User: How does this 63-residue minibinder sit on its target, a death domain-containing protein from Amphimedon queenslandica?

Target: MATSPSSFIYVCNKEISEKDFYAVYDRIKPLAAGWKQIAISWHLELDTINRIEADCHGDTIACLQKVIEYWLKKNYDYESYGIPCWRRVCVAVKEGGGDPALADEIACEHPLPATVGVYNEGMSPGLS

Starting binder: QSLLEEVLFVLAQMPEEEREEGLKEIRKNPGSEKSKKFFRKVQSNFLSEDKKIVAEIIKKIAQ

The predicted pose of the binder on its target:
């Protein structure tokens, strides 16, 4: 077991969307009991959180699914708090879900593309 | 891999125009709505426990 960095800045920050709903849900569904803290970490508005809680009647799975839906639809102040991406999934899993091991697993699955330290230096004809 | 290096890394990932405009606004008026949005946008890459220090680092970089 290696100590993970305290940040997820090396996790993919490419926008994800409603098409990614099942991918996100499949990874974080064990954290359904913490759905409200995940919503808070993703900066969903308090009105939205309260509405989800009221509509789902204590069904934490249903609550988590609604939270993911609202987040991926960018139904929050994403200009201030950032677009939906796997980096922010990892932050929410650790911070909201209280599961740093799961966050690290997800981080390993979604690294930043090769653009981190991306290369166009030393453009030799023989290198690709 | 200090928190300073991590903040610089996050800033480098941003489009240049957005980064420079945000830093300029923080230098001019760190309390403005535009500055607050920029702080939050950078801070969203970090855990809540680090956000206060991240904000201090951003202010220092802007100067």
């Amino acid at each position: 077991m290696a100590t993970s960095p305290s940040s997820f800045i090396y996790v993919c920050n490419k926008e994800i969307s409603e098409k990614d709903f099942y991918a996100v849900y499949d990874r974080i569904k064990p954290l359904a009991a913490g759905w409200k803290q995940i919503a808070i970490s993703w900066h969903l508005e308090l009105d939205t959180i309260n509405r989800i809680e009221a509509d789902c009647h204590g069904d934490t799975i249903a609550c988590l699914q609604k939270v993911i839906e609202y987040w991926l639809k960018k139904n929050y102040d994403y200009e201030s708090y950032g677009i939906p991406c796997w980096r922010r999934v990892c932050v929410a899993v650790k911070e909201g879900g209280g599961d740093p091991a799961l966050a690290d697993e997800i981080a390993c699955e979604h690294p930043l593309p090769a653009t981190v330290g991306v290369y166009n230096e030393g453009m030799s004809p023989g290198l690709s | 891999q200090s928190l300073l290096e991590e903040v610089l890394f996050v800033l480098a990932q941003m489009p240049e125009e957005e980064r420079e405009e945000g830093l300029k606004e923080i230098r001019k008026n760190p309390g403005s709505e535009k500055s607050k949005k920029f702080f939050r946008k950078v801070q969203s890459n970090f855990l809540s426990e680090d956000k206060k220090i991240v904000a201090e680092i951003i202010k220092k970089i802007a100067q």

Expert: All structures and binding outcomes here are computed rather than measured. In the binder's first helix, E6, F9 and V10 gather around target I9, joined by loop residue F46. In helix 3, R40, K41 and S44 meet target S80 and Y81, while N45 hydrogen-bonds to target R87. Binder L47 and S48 lie beside target E95.

User: What happens with F46->V and L47->K?

Expert: The modelled interaction gets much weaker, and the variant has no reliable placement. In the binder's loop, F46 covered target I9, and L47 lay against target S6, K94 and E95. Valine may cover too little, and lysine may repel K94.

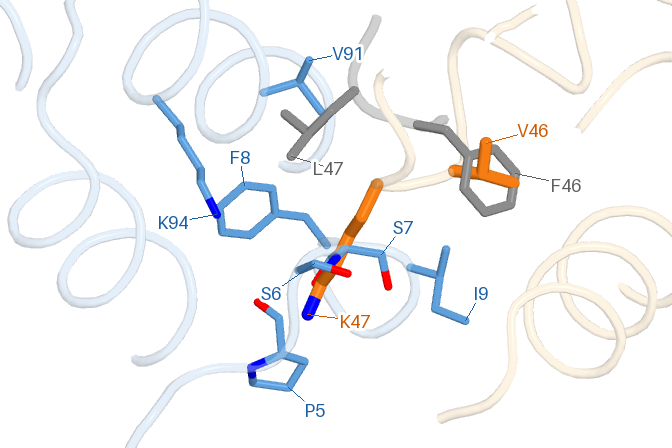
F46->V and L47->K are overlaid on the earlier pose near target I9 and K94, with old side chains gray, new ones orange and target residues blue. Each close-up shows one of several predicted models, with close polar atoms joined by dashes; the text goes by what most predictions agree on, which may be fewer bonds.

User: And F9->I with L47->K?

Expert: Again the modelled interaction is much weaker. Binder F9 touched target I9, Y10, L112 and V116, but the new contacts are uncertain. The recurring lysine is a suspect, though it is never tested alone.

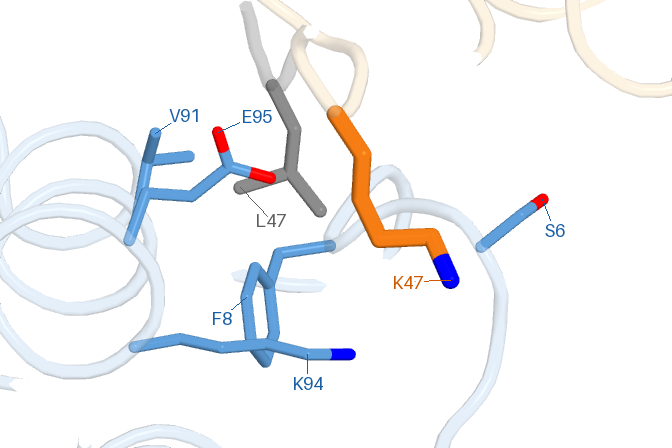
L47->K is shown beside target K94 and E95.

User: What about Q13->F and K37->R?

Expert: This variant weakens the modelled interaction. Binder Q13, in helix 1, hydrogen-bonded to target N13 and R87; phenylalanine cannot, and only grazes target L112. That loss probably outweighs R37's closer fit against target E79 and S80.

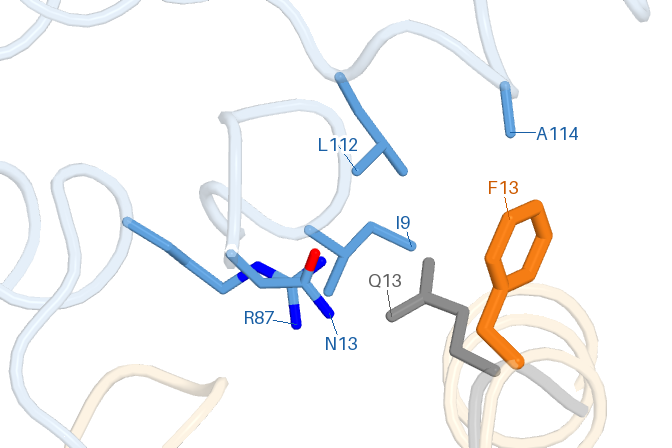
Q13->F appears with target N13, R87 and L112.

User: How do N45->Q, S48->K and D50->T fare?

Expert: The modelled interaction becomes far weaker, with no dependable pose. Binder N45 and S48 hydrogen-bonded to target R87 and E95 respectively, while D50 brushed target S6. Longer side chains at 45 and 48 may spoil that geometry.

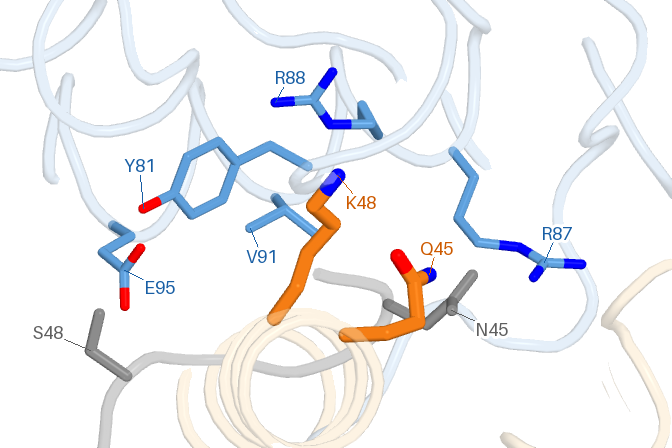
N45->Q and S48->K are overlaid on the earlier pose near target R87 and E95.

User: What do F9->I and S48->Y do?

Expert: They make the modelled interaction much stronger, and this becomes the running best. The smaller, still hydrophobic isoleucine keeps target I9 and Y10 but releases L112 and V116. Binder Y48, in helix 4, retains the backbone hydrogen bond to target E95 and trades the side-chain bond for packing. Binder K37 also gains a salt bridge to target E79. Neither swap can be credited alone.

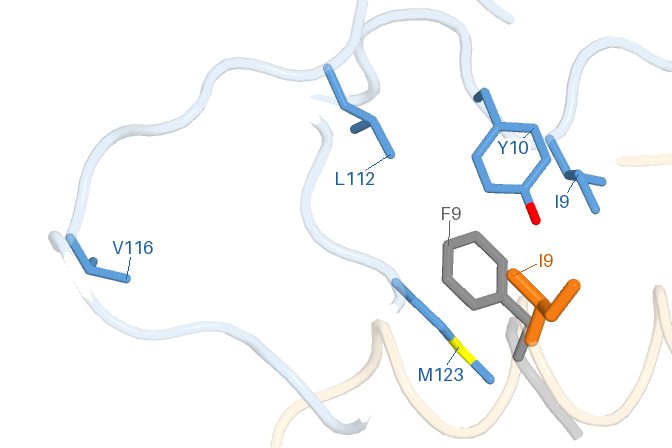
F9->I is shown among target I9, Y10, L112 and V116.

User: And E6->Q, Q13->Y and E49->A?

Expert: The modelled interaction is far weaker, leaving the placement unresolved. Binder E6 hydrogen-bonded to target S7, and Q13 to target R87 and the I9 backbone; E49 had no lasting contact. A bulky ring may fit poorly at 13, as the phenylalanine variant also suggests.

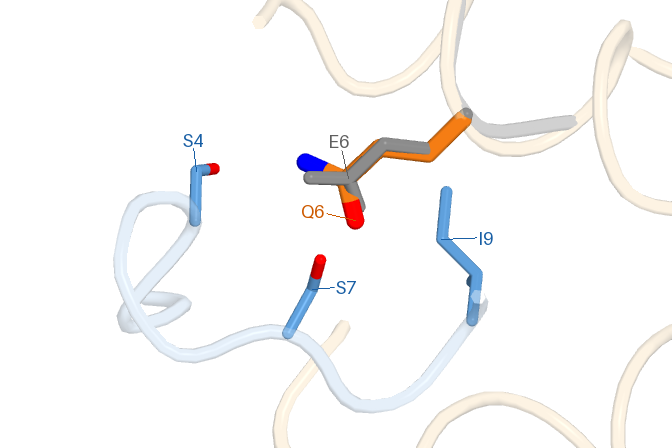
E6->Q is overlaid on the earlier pose near target S4, S7 and I9.

User: What about L47->E with Y48->S?

Expert: The modelled interaction gets weaker. Binder E47 forms a salt bridge with target K94 but sits near the like-charged target E95. S48 hydrogen-bonds to that glutamate where tyrosine rested against it. Repulsion or lost packing could be responsible.

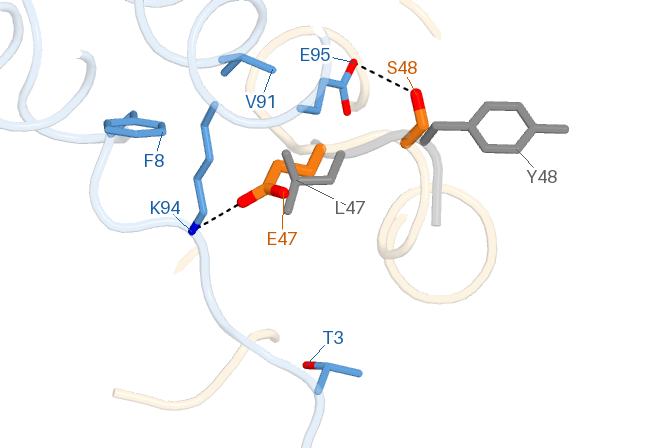
L47->E and Y48->S appear beside target K94 and E95.

User: And Q43->A, L47->E and D50->Y?

Expert: The modelled interaction gets stronger, so all three join the running best. Binder E47 pairs with target K94, now without the close approach to E95. Y50 lightly touches target P5, while position 43 stays out of contact. Binder Q1 gains a hydrogen bond to target Y10, and K37 loses its salt bridge. Better charge placement may contribute.

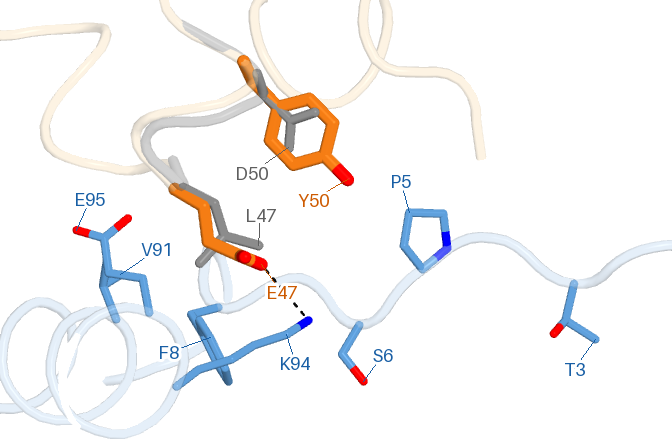
L47->E and D50->Y are shown with target P5, K94 and E95.

User: How about R40->L, F46->I and E47->D?

Expert: A much weaker modelled interaction results, without a trustworthy pose. Binder R40 lay against target S80 and Y81, F46 against target I9, and E47 against target K94. Each replacement is shorter and may fall short of its partner.

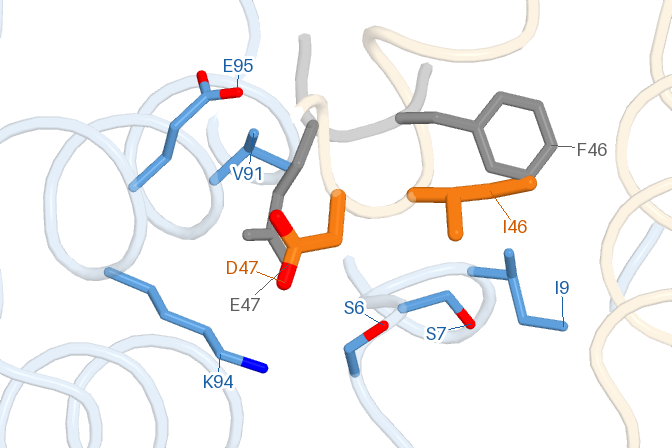
F46->I and E47->D appear near target I9 and K94.

User: What comes of S44->W and N45->Q?

Expert: The modelled interaction weakens sharply. Binder W44 spreads over target Y81, G82, C85 and R88 but loses serine's hydrogen bond to the Y81 backbone. Q45 still bonds to target R87 without nestling against it, and binder K41 loses its backbone bond to target S80. The added bulk may pry helix 3 away.

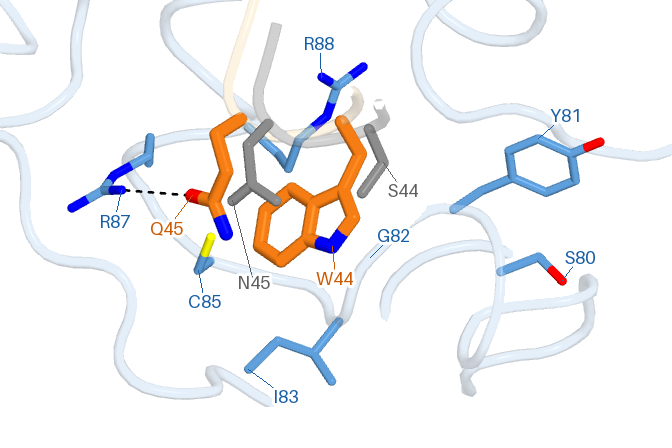
S44->W and N45->Q are shown among target Y81, R87 and R88.

User: And Y48->S with K51->A?

Expert: This variant strengthens the modelled interaction and becomes the running best. Binder Y48 by now held target E95 only through its backbone; serine keeps that hydrogen bond and adds one from its hydroxyl. Position 51 has no steady contact either way. Since Y48->S also appeared in a losing variant, context or K51->A may matter.

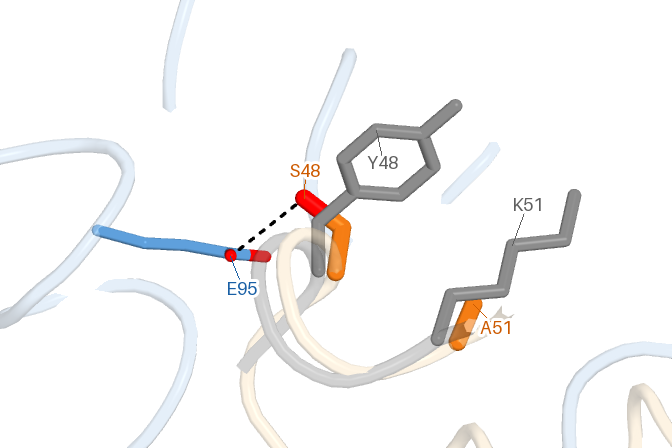
Y48->S and K51->A appear with target E95.

User: What about E6->I and N45->W?

Expert: The modelled interaction gets far weaker, and no clear pose emerges. Binder E6 rested on target I9, while N45 both touched and hydrogen-bonded to target R87. Tryptophan may be too large to replace that compact amide.

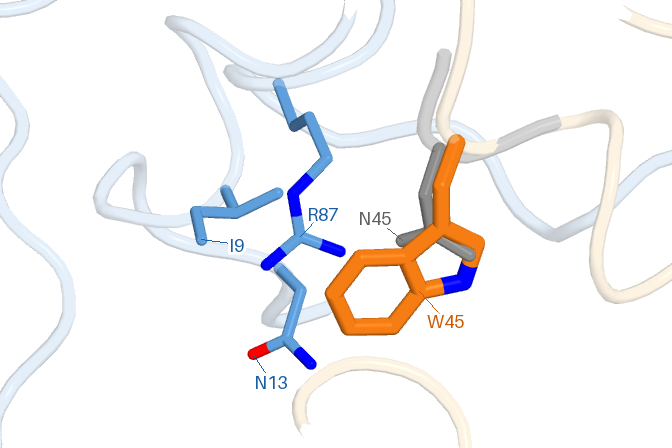
N45->W is shown near target I9, N13 and R87.

User: How do L4->E, V10->L and R27->K fare?

Expert: They weaken the modelled interaction. Binder L10 touches target I9 as valine did, and positions 4 and 27 remain off the interface. The pose shifts, however: binder E6 gains a hydrogen bond to target S4, and the bonds to target R88 rearrange. These contacts do not clearly explain the decline.

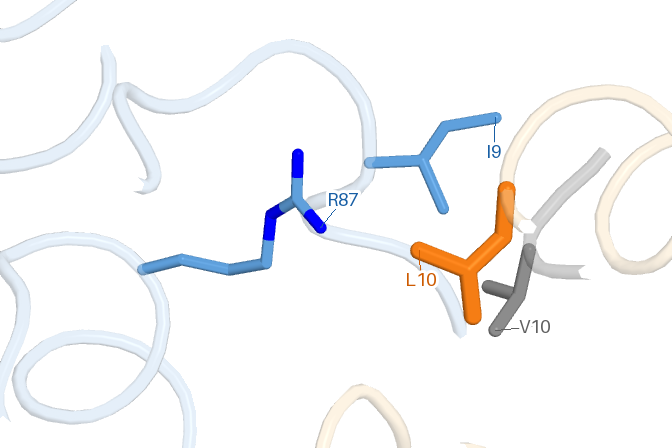
V10->L appears beside target I9 and R87.

User: And E6->V, K41->N and S44->H?

Expert: The modelled interaction is much weaker. Binder V6 still meets target I9, N41 adds a hydrogen bond to the target E79 backbone, and H44 adds packing and a hydrogen bond with target R88. The earlier contacts at these positions survive, so contacts alone leave this result unexplained.

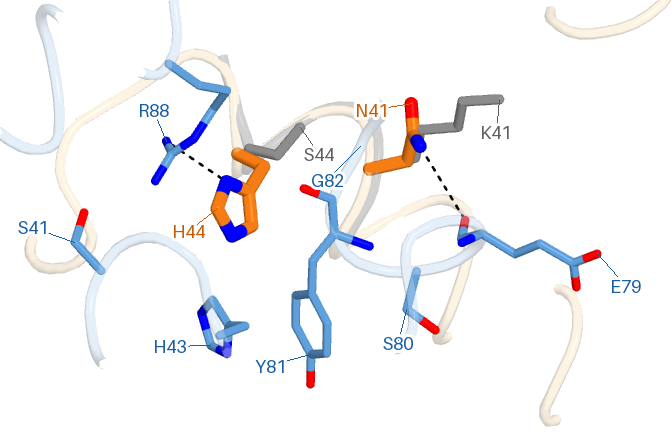
K41->N and S44->H are shown with target E79, Y81 and R88.

User: What happens with S44->N, E47->G and E56->K?

Expert: The modelled interaction weakens. Binder N44 gains a hydrogen bond to target H43 but drops the backbone bond to target R88. G47 loses the salt bridge to target K94, merely skims target V91 and E95, and may loosen the loop. Position 56 stays clear of the target.

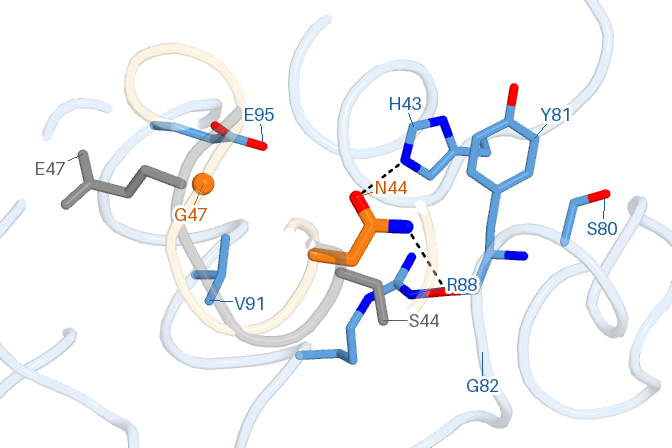
S44->N and E47->G appear near target H43, R88, V91 and E95.

User: What about S44->A with E47->D?

Expert: The modelled interaction becomes much weaker. Binder A44 loses serine's hydrogen bonds to target Y81 and R88 and hardly reaches either. D47 keeps both the salt bridge to target K94 and the unfavorable closeness to E95, so the loss at 44 seems the likelier cause.

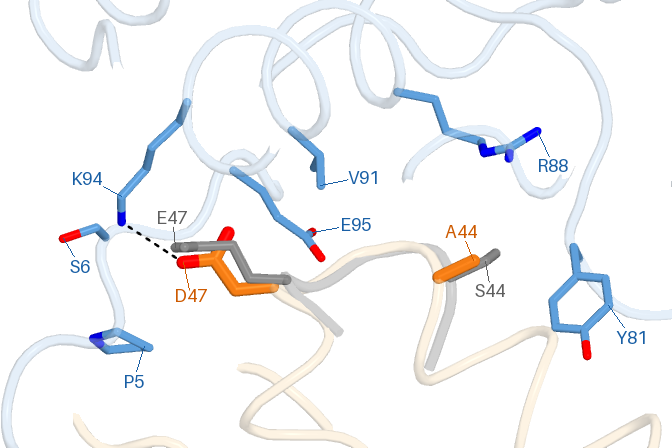
S44->A and E47->D are shown with target Y81, R88 and K94.

User: And E6->K with K37->L?

Expert: The modelled interaction gets weaker. Binder K6 keeps target I9, touches S6, and hydrogen-bonds to target S4 and the P5 backbone. L37 settles against target S80, which lysine only brushed, and binder F46 also reaches target S6. These gains do not account for the outcome.

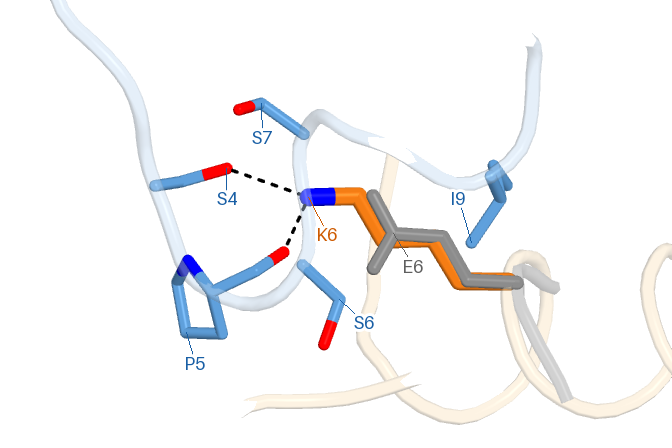
E6->K appears beside target S4, P5, S6 and I9.

User: Which design comes out best, and what does this target want?

Expert: The best carries F9->I, Q43->A, L47->E, D50->Y and K51->A, with serine restored at 48. Its modelled interaction is much stronger than the starting design's, and its interface is confidently predicted.

Final binder: QSLLEEVLIVLAQMPEEEREEGLKEIRKNPGSEKSKKFFRKVASNFESEYAKIVAEIIKKIAQ

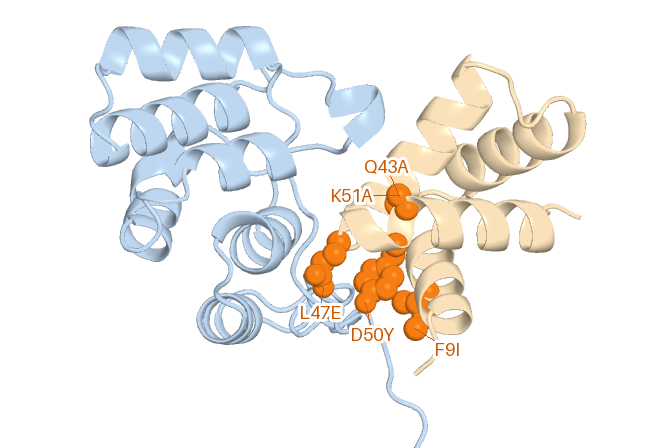
The whole final complex shows the target in pale blue, the binder in pale orange and side chains that differ from the start as orange spheres.

The predictions favor hydrophobic cover around target I9 and Y10, supplied by binder I9, V10 and F46, with binder L3 and Y50 against target P5. They also favor well-fitted polar side chains: binder Q13 and N45 for target R87, S44 for target Y81 and R88, and S48 for target E95. Binder R40 and the K41 backbone hold the stretch around target S80. Glutamate at 47 can pair with target K94, though neighboring E95 may offset the benefit.

Swaps always come in groups, so individual blame is tentative. Still, the predictions disfavor variants with aromatic rings at 13, larger residues at 45, smaller ones at 46, lysine, glycine or aspartate at 47, or any tested replacement of S44, even one that adds contacts.